Side-chain replacements in an antibody against a stress-response A/B barrel protein

The target was a stress-response A/B barrel domain-containing protein from Actinomycetes: MTVHMGMLTLVETSTLADRESIRDGLEALVGVVPGLEKADVHFDLGLKDGNAALVFAMTFDSEESWRGYGAHPAHVAVIQERIAPVLASKSFVQIDGPLA

The starting binder was an antibody Fv: VH: EVQLVESGGGLVQPGGSLRLSCAASGFADDTLFDHWVRQAPGKGLEWVAVIDYFIDETAYADSVKGRFTISADTSKNTAYLQMNSLRAEDTAVYYCARPELSLDNGMAYWGQGTLVTVSS VL: DIQMTQSPSSLSASVGDRVTITCRASQDISKFNAWYQQKPGKAPKLLIYSRDKRVSGVPSRFSGSGSGTDFTLTISSLQPEDFATYYCQQVFWVPYTFGQGTKVEIK

Computed backbone of the complex, before any changes:
């Protein structure tokens, strides 16, 4: 299994509704994107200034499934409609899964 | 007002190399993908490669994998296709194309194409 | 890889005819089919996306339909400017394969 993890830092003007929109969009990809088995999205607790706004872990049945995810139209719609309007920066890693 | 313009095509011997360029103008800064599609003379369209600016990944058709490299210089709004170890079957018009994201990644924007001829 | 098998490879028709072109994907691609028109010496032009949605400015005589594996482009009343080659494409999964094309010729 391959887990694609990311932290998204959002612009200062972003709101809780923006974070919820991103989470809902990412979670809805399960069952739509081939080989995407699980989407875990969690918001930062706000314990320190400057933290990323949220973290996600997208669990794929294979590396091949992850390689098709990036350009998949449903994922691109989440990026364009929900992430890009409020995104300040991003950081990604792919690791062996599953997570516990 | 958006425009894609390919350049760098020409005549090359088998085993040679060429680099194609795709200059973009008039697009918003949130472009996510650039694609290359080719068409051999009298033949159909063949998808060749994509660069994904969000995840920073590339993908290739099996027919070119290991020989072609897609890249970009975002400061110049230009994508590139580096073609190495060229073969006669690589002879084609090469188009760059951009999907329209609101059209579920349909390839809405195309350049005019640049001809690559691989012949001894 | 997902193959897109397009049929027929060519057809002859008269102005006013109803034209139907089919495309079959080797596996389920959901709605992620697109159709293109290409005239000689020109880049392809996107007509239909998401199986059945027409791009703004494309004449209403063009329509798309289908399932997850079987897709159809219909031209309800062929016009002189419609004599061209048509391609289907899947945009579901890399590599984003095209059908072989259908050349629509004047009878």
């Amino acid at each position: 299994m391959t887990v694609h993890m990311g932290m998204l830092t959002l612009v200062e003007t972003s709101t809780l509704a923006d974070r919820e929109s991103i989470r809902d969009g990412l979670e809805a990809l399960v069952g739509v994107v081939p080989g995407l088995e699980k989407a875990d999205v969690h918001f930062d607790l706000g314990l320190k200034d400057g933290n990323a706004a949220l973290v996600f872990a997208m669990t794929f049945d294979s590396e091949e499934s992850w390689r098709g995810y990036g350009a998949h139209p449903a994922h691109v719609a989440v990026i364009q409609e929900r992430i890009a309007p409020v995104l300040a920066s991003k950081s990604f890693v792919q690791i062996d899964g599953p997570l516990a | 007002e958006v425009q894609l313009v390919e350049s760098g095509g020409g005549l090359v011997q088998p085993g040679g190399s060429l680099r194609l360029s795709c200059a973009a103008s008039g697009f918003a800064d949130d472009t996510l993908f650039d694609h290359w599609v080719r068409q051999a003379p009298g033949k159909g369209l063949e998808w060749v490669a994509v660069i994904d600016y969000f995840i920073d990944e590339t993908a290739y058709a099996d027919s070119v994998k290991g020989r072609f490299t897609i890249s970009a210089d975002t400061s110049k709004n230009t994508a590139y296709l580096q073609m190495n170890s060229l073969r006669a079957e690589d002879t084609a018009v090469y188009y760059c194309a951009r999907p329209e994201l609101s059209l579920d990644n349909g390839m809405a924007y195309w350049g005019q194409g640049t001809l690559v001829t691989v012949s001894s | 890889d997902i193959q897109m098998t397009q049929s027929p490879s060519s057809l002859s028709a008269s102005v006013g005819d109803r034209v139907t072109i089919t495309c079959r994907a080797s596996q389920d691609i959901s709605k992620f089919n697109a159709w293109y028109q290409q005239k000689p010496g020109k880049a392809p032009k996107l007509l239909i996306y998401s199986r059945d949605k027409r791009v703004s400015g494309v004449p209403s005589r063009f329509s798309g339909s289908g399932s997850g594996t079987d897709f159809t482009l219909t031209i309800s009343s062929l016009q002189p400017e419609d004599f061209a080659t048509y391609y289907c494409q899947q945009v579901f999964w890399v590599p984003y394969t095209f059908g072989q094309g259908t050349k629509v010729e004047i009878k």

The site covered a largely helical stretch from Glu64 to Ile83, loop residues Pro34 and Leu87, and strand residues His4, Lys90 and Phe92. Binder residues carry H: for heavy chain or L: for light, target residues have no prefix, and numbering is sequential along each chain. All structures and changes in binding were predictions, not measurements. Each candidate was built from the best design so far, the working design, and compared with it.

The first candidate changed H: leucine 32 to proline and H: asparagine 105 to tyrosine, which lowered predicted affinity. H:Leu32, in CDR-H1, had rested against Ile79, while H:Asn105, in CDR-H3, had touched Val76 and hydrogen-bonded to the Ala71 backbone. The candidate could not be placed reliably, and neither replacement could be blamed individually.

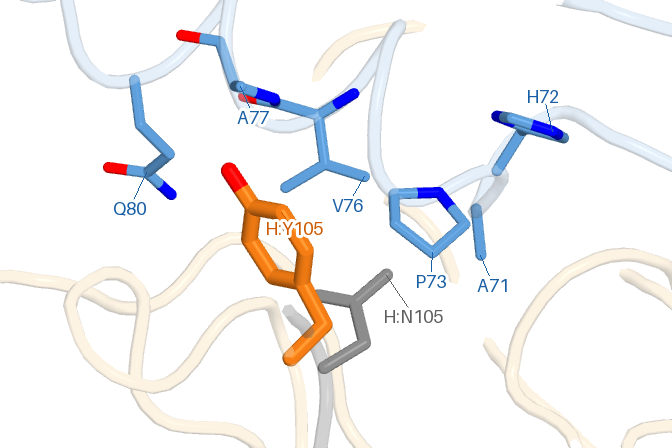
H: asparagine 105 to tyrosine near Ala71, Val76 and Gln80, with the old side chain gray, the new one orange and target residues blue. Throughout, dashed lines are the polar contacts of just the one model drawn; the description keeps to bonds found in a majority of the models.

For H: aspartate 104 to methionine, in CDR-H3, the direction of predicted binding was downward. The aspartate had only grazed Pro73, and the new binding arrangement was uncertain, so the contacts offered no explanation.

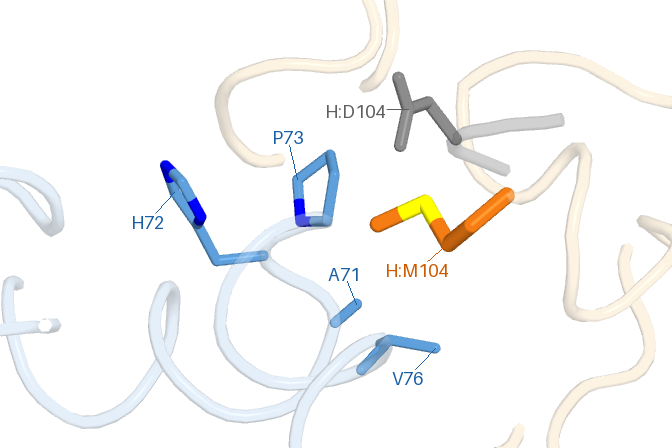
H: aspartate 104 to methionine, laid onto the earlier design's pose near Pro73 and Val76.

Following H: phenylalanine 33 to tyrosine, in CDR-H1, predicted affinity decreased. The phenylalanine had lain against Gly70, Ala71 and Val76. No dependable model of the complex emerged, but this nonpolar patch may have had little room for a hydroxyl, or no partner for one.

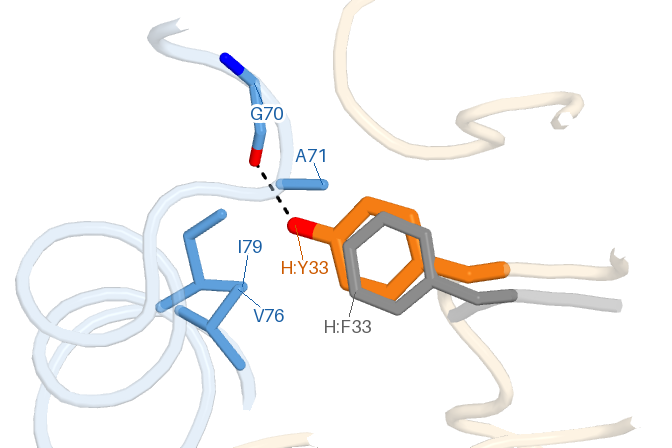
H: phenylalanine 33 to tyrosine beside Gly70, Ala71 and Val76.

I'd call H: asparagine 105 to glycine about neutral for predicted binding. Glycine gave up the Ala71 hydrogen bond and the Val76 contact, while H:Asp52 reached Gly70 and H:Ile55 reached His4 and Trp66. Either these gains compensated or the asparagine had contributed little. The starting design was retained.

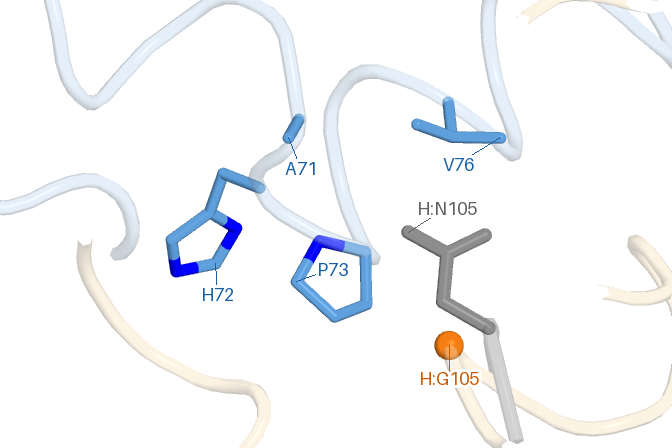
H: asparagine 105 to glycine near Ala71 and Val76.

With the working design as baseline, H: leucine 101 to lysine, in CDR-H3, raised predicted affinity. Leucine had touched Val76 and Gln80; lysine kept only Gln80, and H:Asn105 also left Val76. The contacts alone did not explain the gain, though a long chain with a charged tip may have suited the polar glutamine better. The lysine was carried forward.

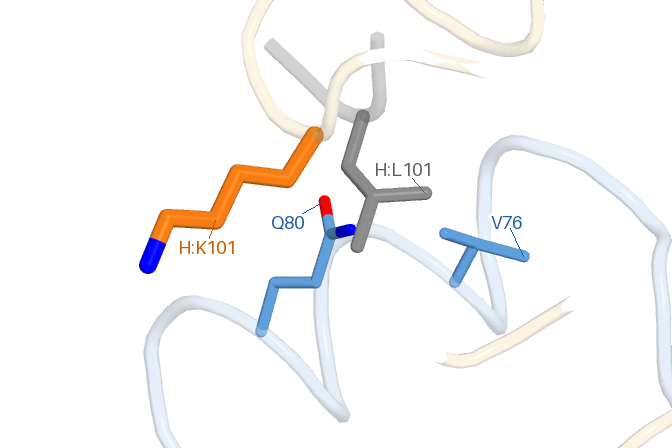
H: leucine 101 to lysine beside Val76 and Gln80.

The next candidate combined L: phenylalanine 32 to tyrosine with L: tyrosine 96 to tryptophan, and predicted binding moved upward. L:Tyr32, in CDR-L1, kept the contact with Pro73. L:Trp96, in CDR-L3, stayed against Ala71 without the tyrosine's hydrogen bond to its backbone, and a salt bridge between H:Glu57 and Arg67 disappeared. Better aromatic packing may have outweighed these losses, but credit could not be divided. Both replacements joined the working design.

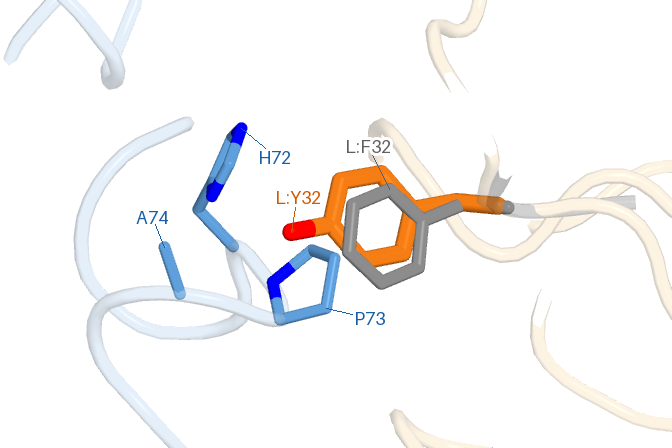
L: phenylalanine 32 to tyrosine beside His72, Pro73 and Ala74.

After H: phenylalanine 54 to leucine, in CDR-H2, predicted affinity decreased sharply. The ring had nestled among Ile79, Ile83, Leu87, Lys90 and Phe92, and the candidate lacked a trustworthy placement. Leucine is also hydrophobic, so the size and flat shape of the ring probably mattered.

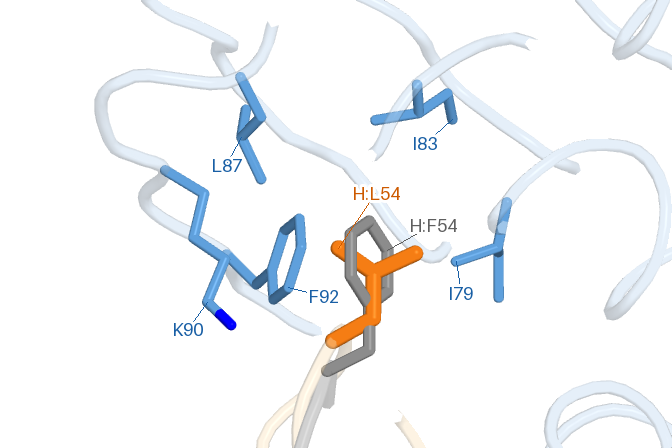
H: phenylalanine 54 to leucine among Ile79, Ile83, Leu87, Lys90 and Phe92.

I'd call H: asparagine 105 to tyrosine with L: phenylalanine 92 to tyrosine a heavy loser for predicted binding. H:Asn105 had bonded to Ala71 and by now touched Pro73, whereas tyrosine held no lasting contact. In CDR-L3, L:Tyr92 kept Pro34 but lost His72, and H:Lys101 left Gln80. The restored H:Glu57 bridge to Arg67 and a new contact between H:Leu103 and Ala77 apparently did not compensate.

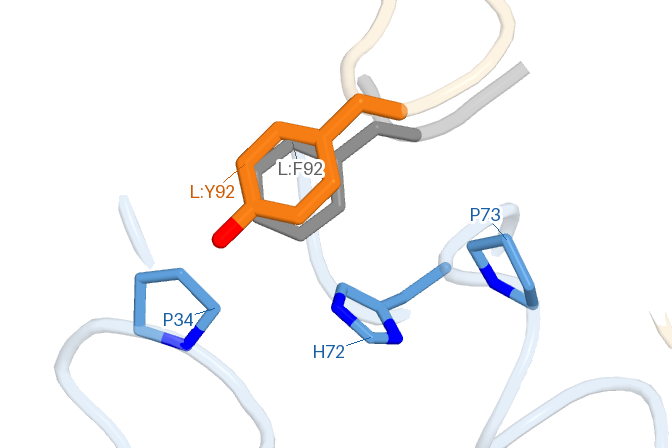
L: phenylalanine 92 to tyrosine near Pro34, His72 and Pro73.

Against the working design, H: aspartate 104 to leucine greatly lowered predicted affinity. The aspartate had merely brushed Pro73, and the candidate could not be positioned with confidence. Since methionine had also fared badly, the small charged residue may have supported the loop's shape or favored contact with water.

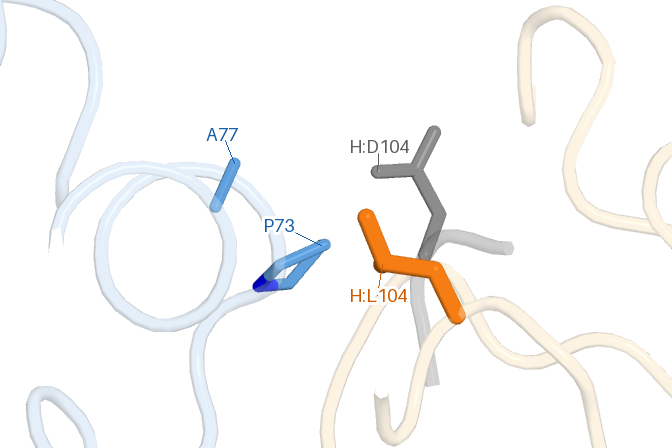
H: aspartate 104 to leucine near Pro73 and Ala77.

For H: phenylalanine 33 to tyrosine together with L: tyrosine 32 back to phenylalanine, predicted binding went steeply downward. The old rings had covered Ala71 and Val76, and Pro73, respectively; the new arrangement was unresolved. H:Tyr33 had already been unfavorable alone, so this did not establish the value of the L:Tyr32 hydroxyl.

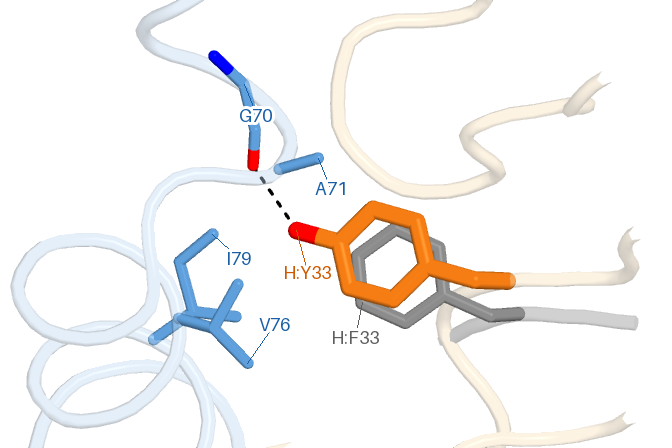
H: phenylalanine 33 to tyrosine near Ala71, Val76 and Ile79.

Following L: valine 94 to tryptophan, in CDR-L3, predicted affinity decreased. Valine had scarcely reached Ala71. Tryptophan pressed against it, but H:Phe33 and L:Trp96 lost their contacts there and H:Asn105 lost its hydrogen bond. The bulky ring seemed to crowd out established neighbors.

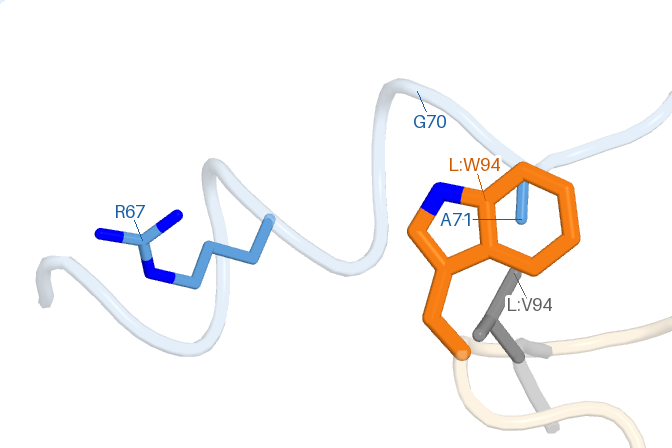
L: valine 94 to tryptophan beside Arg67, Gly70 and Ala71.

I'd call H: isoleucine 55 to methionine, in CDR-H2, a big winner for predicted binding. Isoleucine had touched Phe92; methionine instead reached His4, Trp66 and Gly70. Nearby, H:Phe54 gained a backbone hydrogen bond to Lys90 and H:Asp56 formed a salt bridge with that lysine, although L:Trp93 left His72. The flexible, unbranched chain probably fitted between strand and helix and let the loop settle. This became the working design.

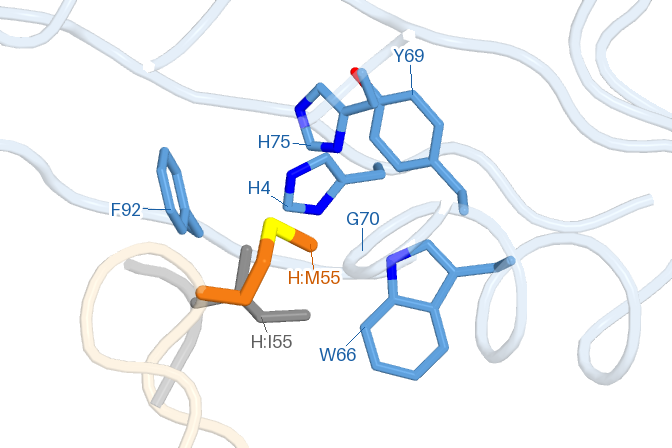
H: isoleucine 55 to methionine near His4, Trp66, Gly70 and Phe92.

From that baseline, H: phenylalanine 54 to valine greatly lowered predicted affinity. Valine retained Ile79 and the backbone bond to Lys90 but lost packing against Ile83, Leu87, Lys90 and Phe92. Neighbors shifted, with H:Phe33 trading Ala71 for Ile79 and H:Met55 leaving Gly70. As with leucine, a smaller side chain seemed unable to fill the pocket.

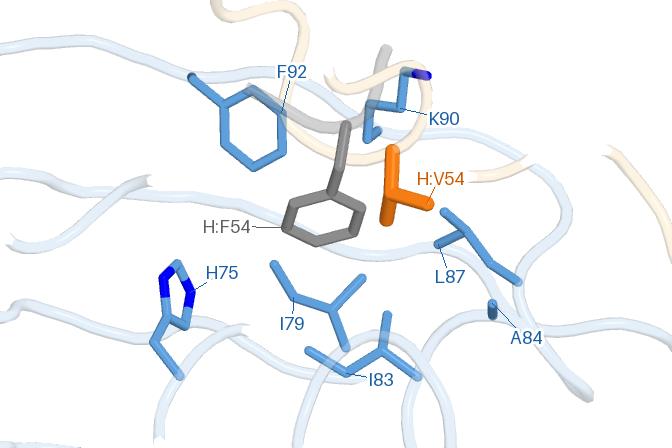
H: phenylalanine 54 to valine among Ile79, Ile83, Leu87, Lys90 and Phe92.

For H: asparagine 105 to tyrosine paired with L: phenylalanine 92 to serine, predicted binding moved far downward. The tyrosine touched Pro73 and Val76 but lacked the Ala71 hydrogen bond. Serine only skimmed His72 and Pro73, where the ring had leaned on Pro34 and His72. Either change could have been costly.

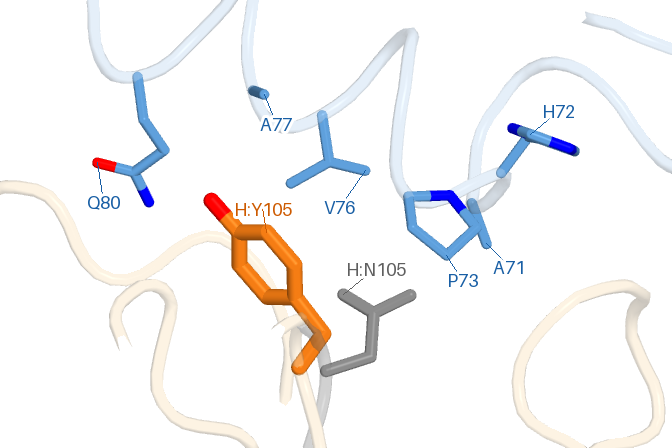
H: asparagine 105 to tyrosine near Ala71, Pro73 and Val76.

With H: asparagine 105 to tyrosine alone, predicted affinity decreased steeply. Tyrosine exchanged the Ala71 bond and Pro73 contact for packing on Val76 and Gln80 and a hydrogen bond to Gln80. Glycine had been tolerated in the starting design, so bulk was a likelier problem than the missing bond. This replacement might also have accounted for the losses in the pairs containing it.

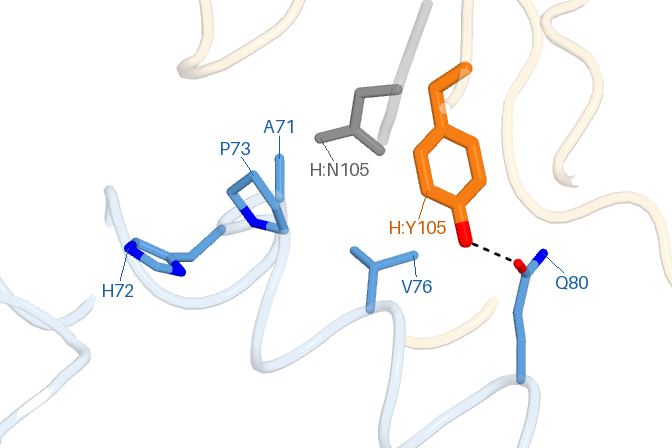
H: asparagine 105 to tyrosine near Ala71, Pro73, Val76 and Gln80.

The best design carried H:Met55, H:Lys101, L:Tyr32 and L:Trp96. Its interface was modelled confidently, and its predicted binding was far better than at the start. Its sequence was: VH: EVQLVESGGGLVQPGGSLRLSCAASGFADDTLFDHWVRQAPGKGLEWVAVIDYFMDETAYADSVKGRFTISADTSKNTAYLQMNSLRAEDTAVYYCARPEKSLDNGMAYWGQGTLVTVSS VL: DIQMTQSPSSLSASVGDRVTITCRASQDISKYNAWYQQKPGKAPKLLIYSRDKRVSGVPSRFSGSGSGTDFTLTISSLQPEDFATYYCQQVFWVPWTFGQGTKVEIK

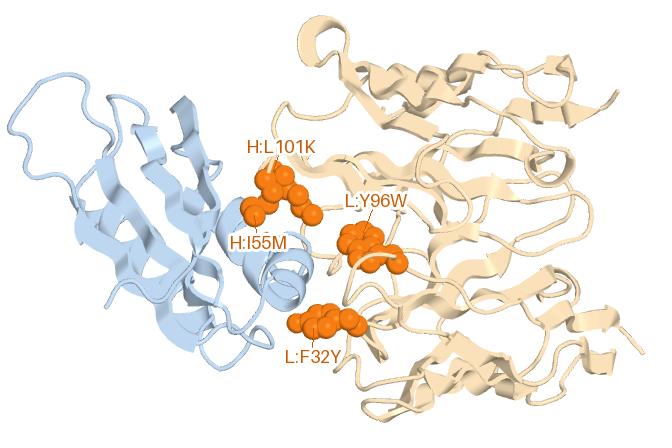
The whole final complex, with the target pale blue, the binder pale orange and side chains differing from the start as orange spheres.

For this target, the predictions favored an aromatic ring at H:54, filling the pocket of Ile79, Ile83, Leu87, Lys90 and Phe92, and a flexible methionine at H:55 reaching His4, Trp66 and Gly70, with H:Asp56 pairing with Lys90. They favored phenylalanine at H:33 over Ala71 and Val76, and lysine at H:101 beside Gln80. On the light chain, they preferred L:Tyr32 on Pro73 and L:Trp96 on Ala71 as a pair, while L:Phe92, never varied alone, covered Pro34 and His72. They argued against smaller aliphatic residues at H:54, a hydroxyl on the ring at H:33, hydrophobic replacements for H:Asp104, and large rings at H:105 or L:94, where modest side chains seemed to fit the crowded surroundings of Ala71.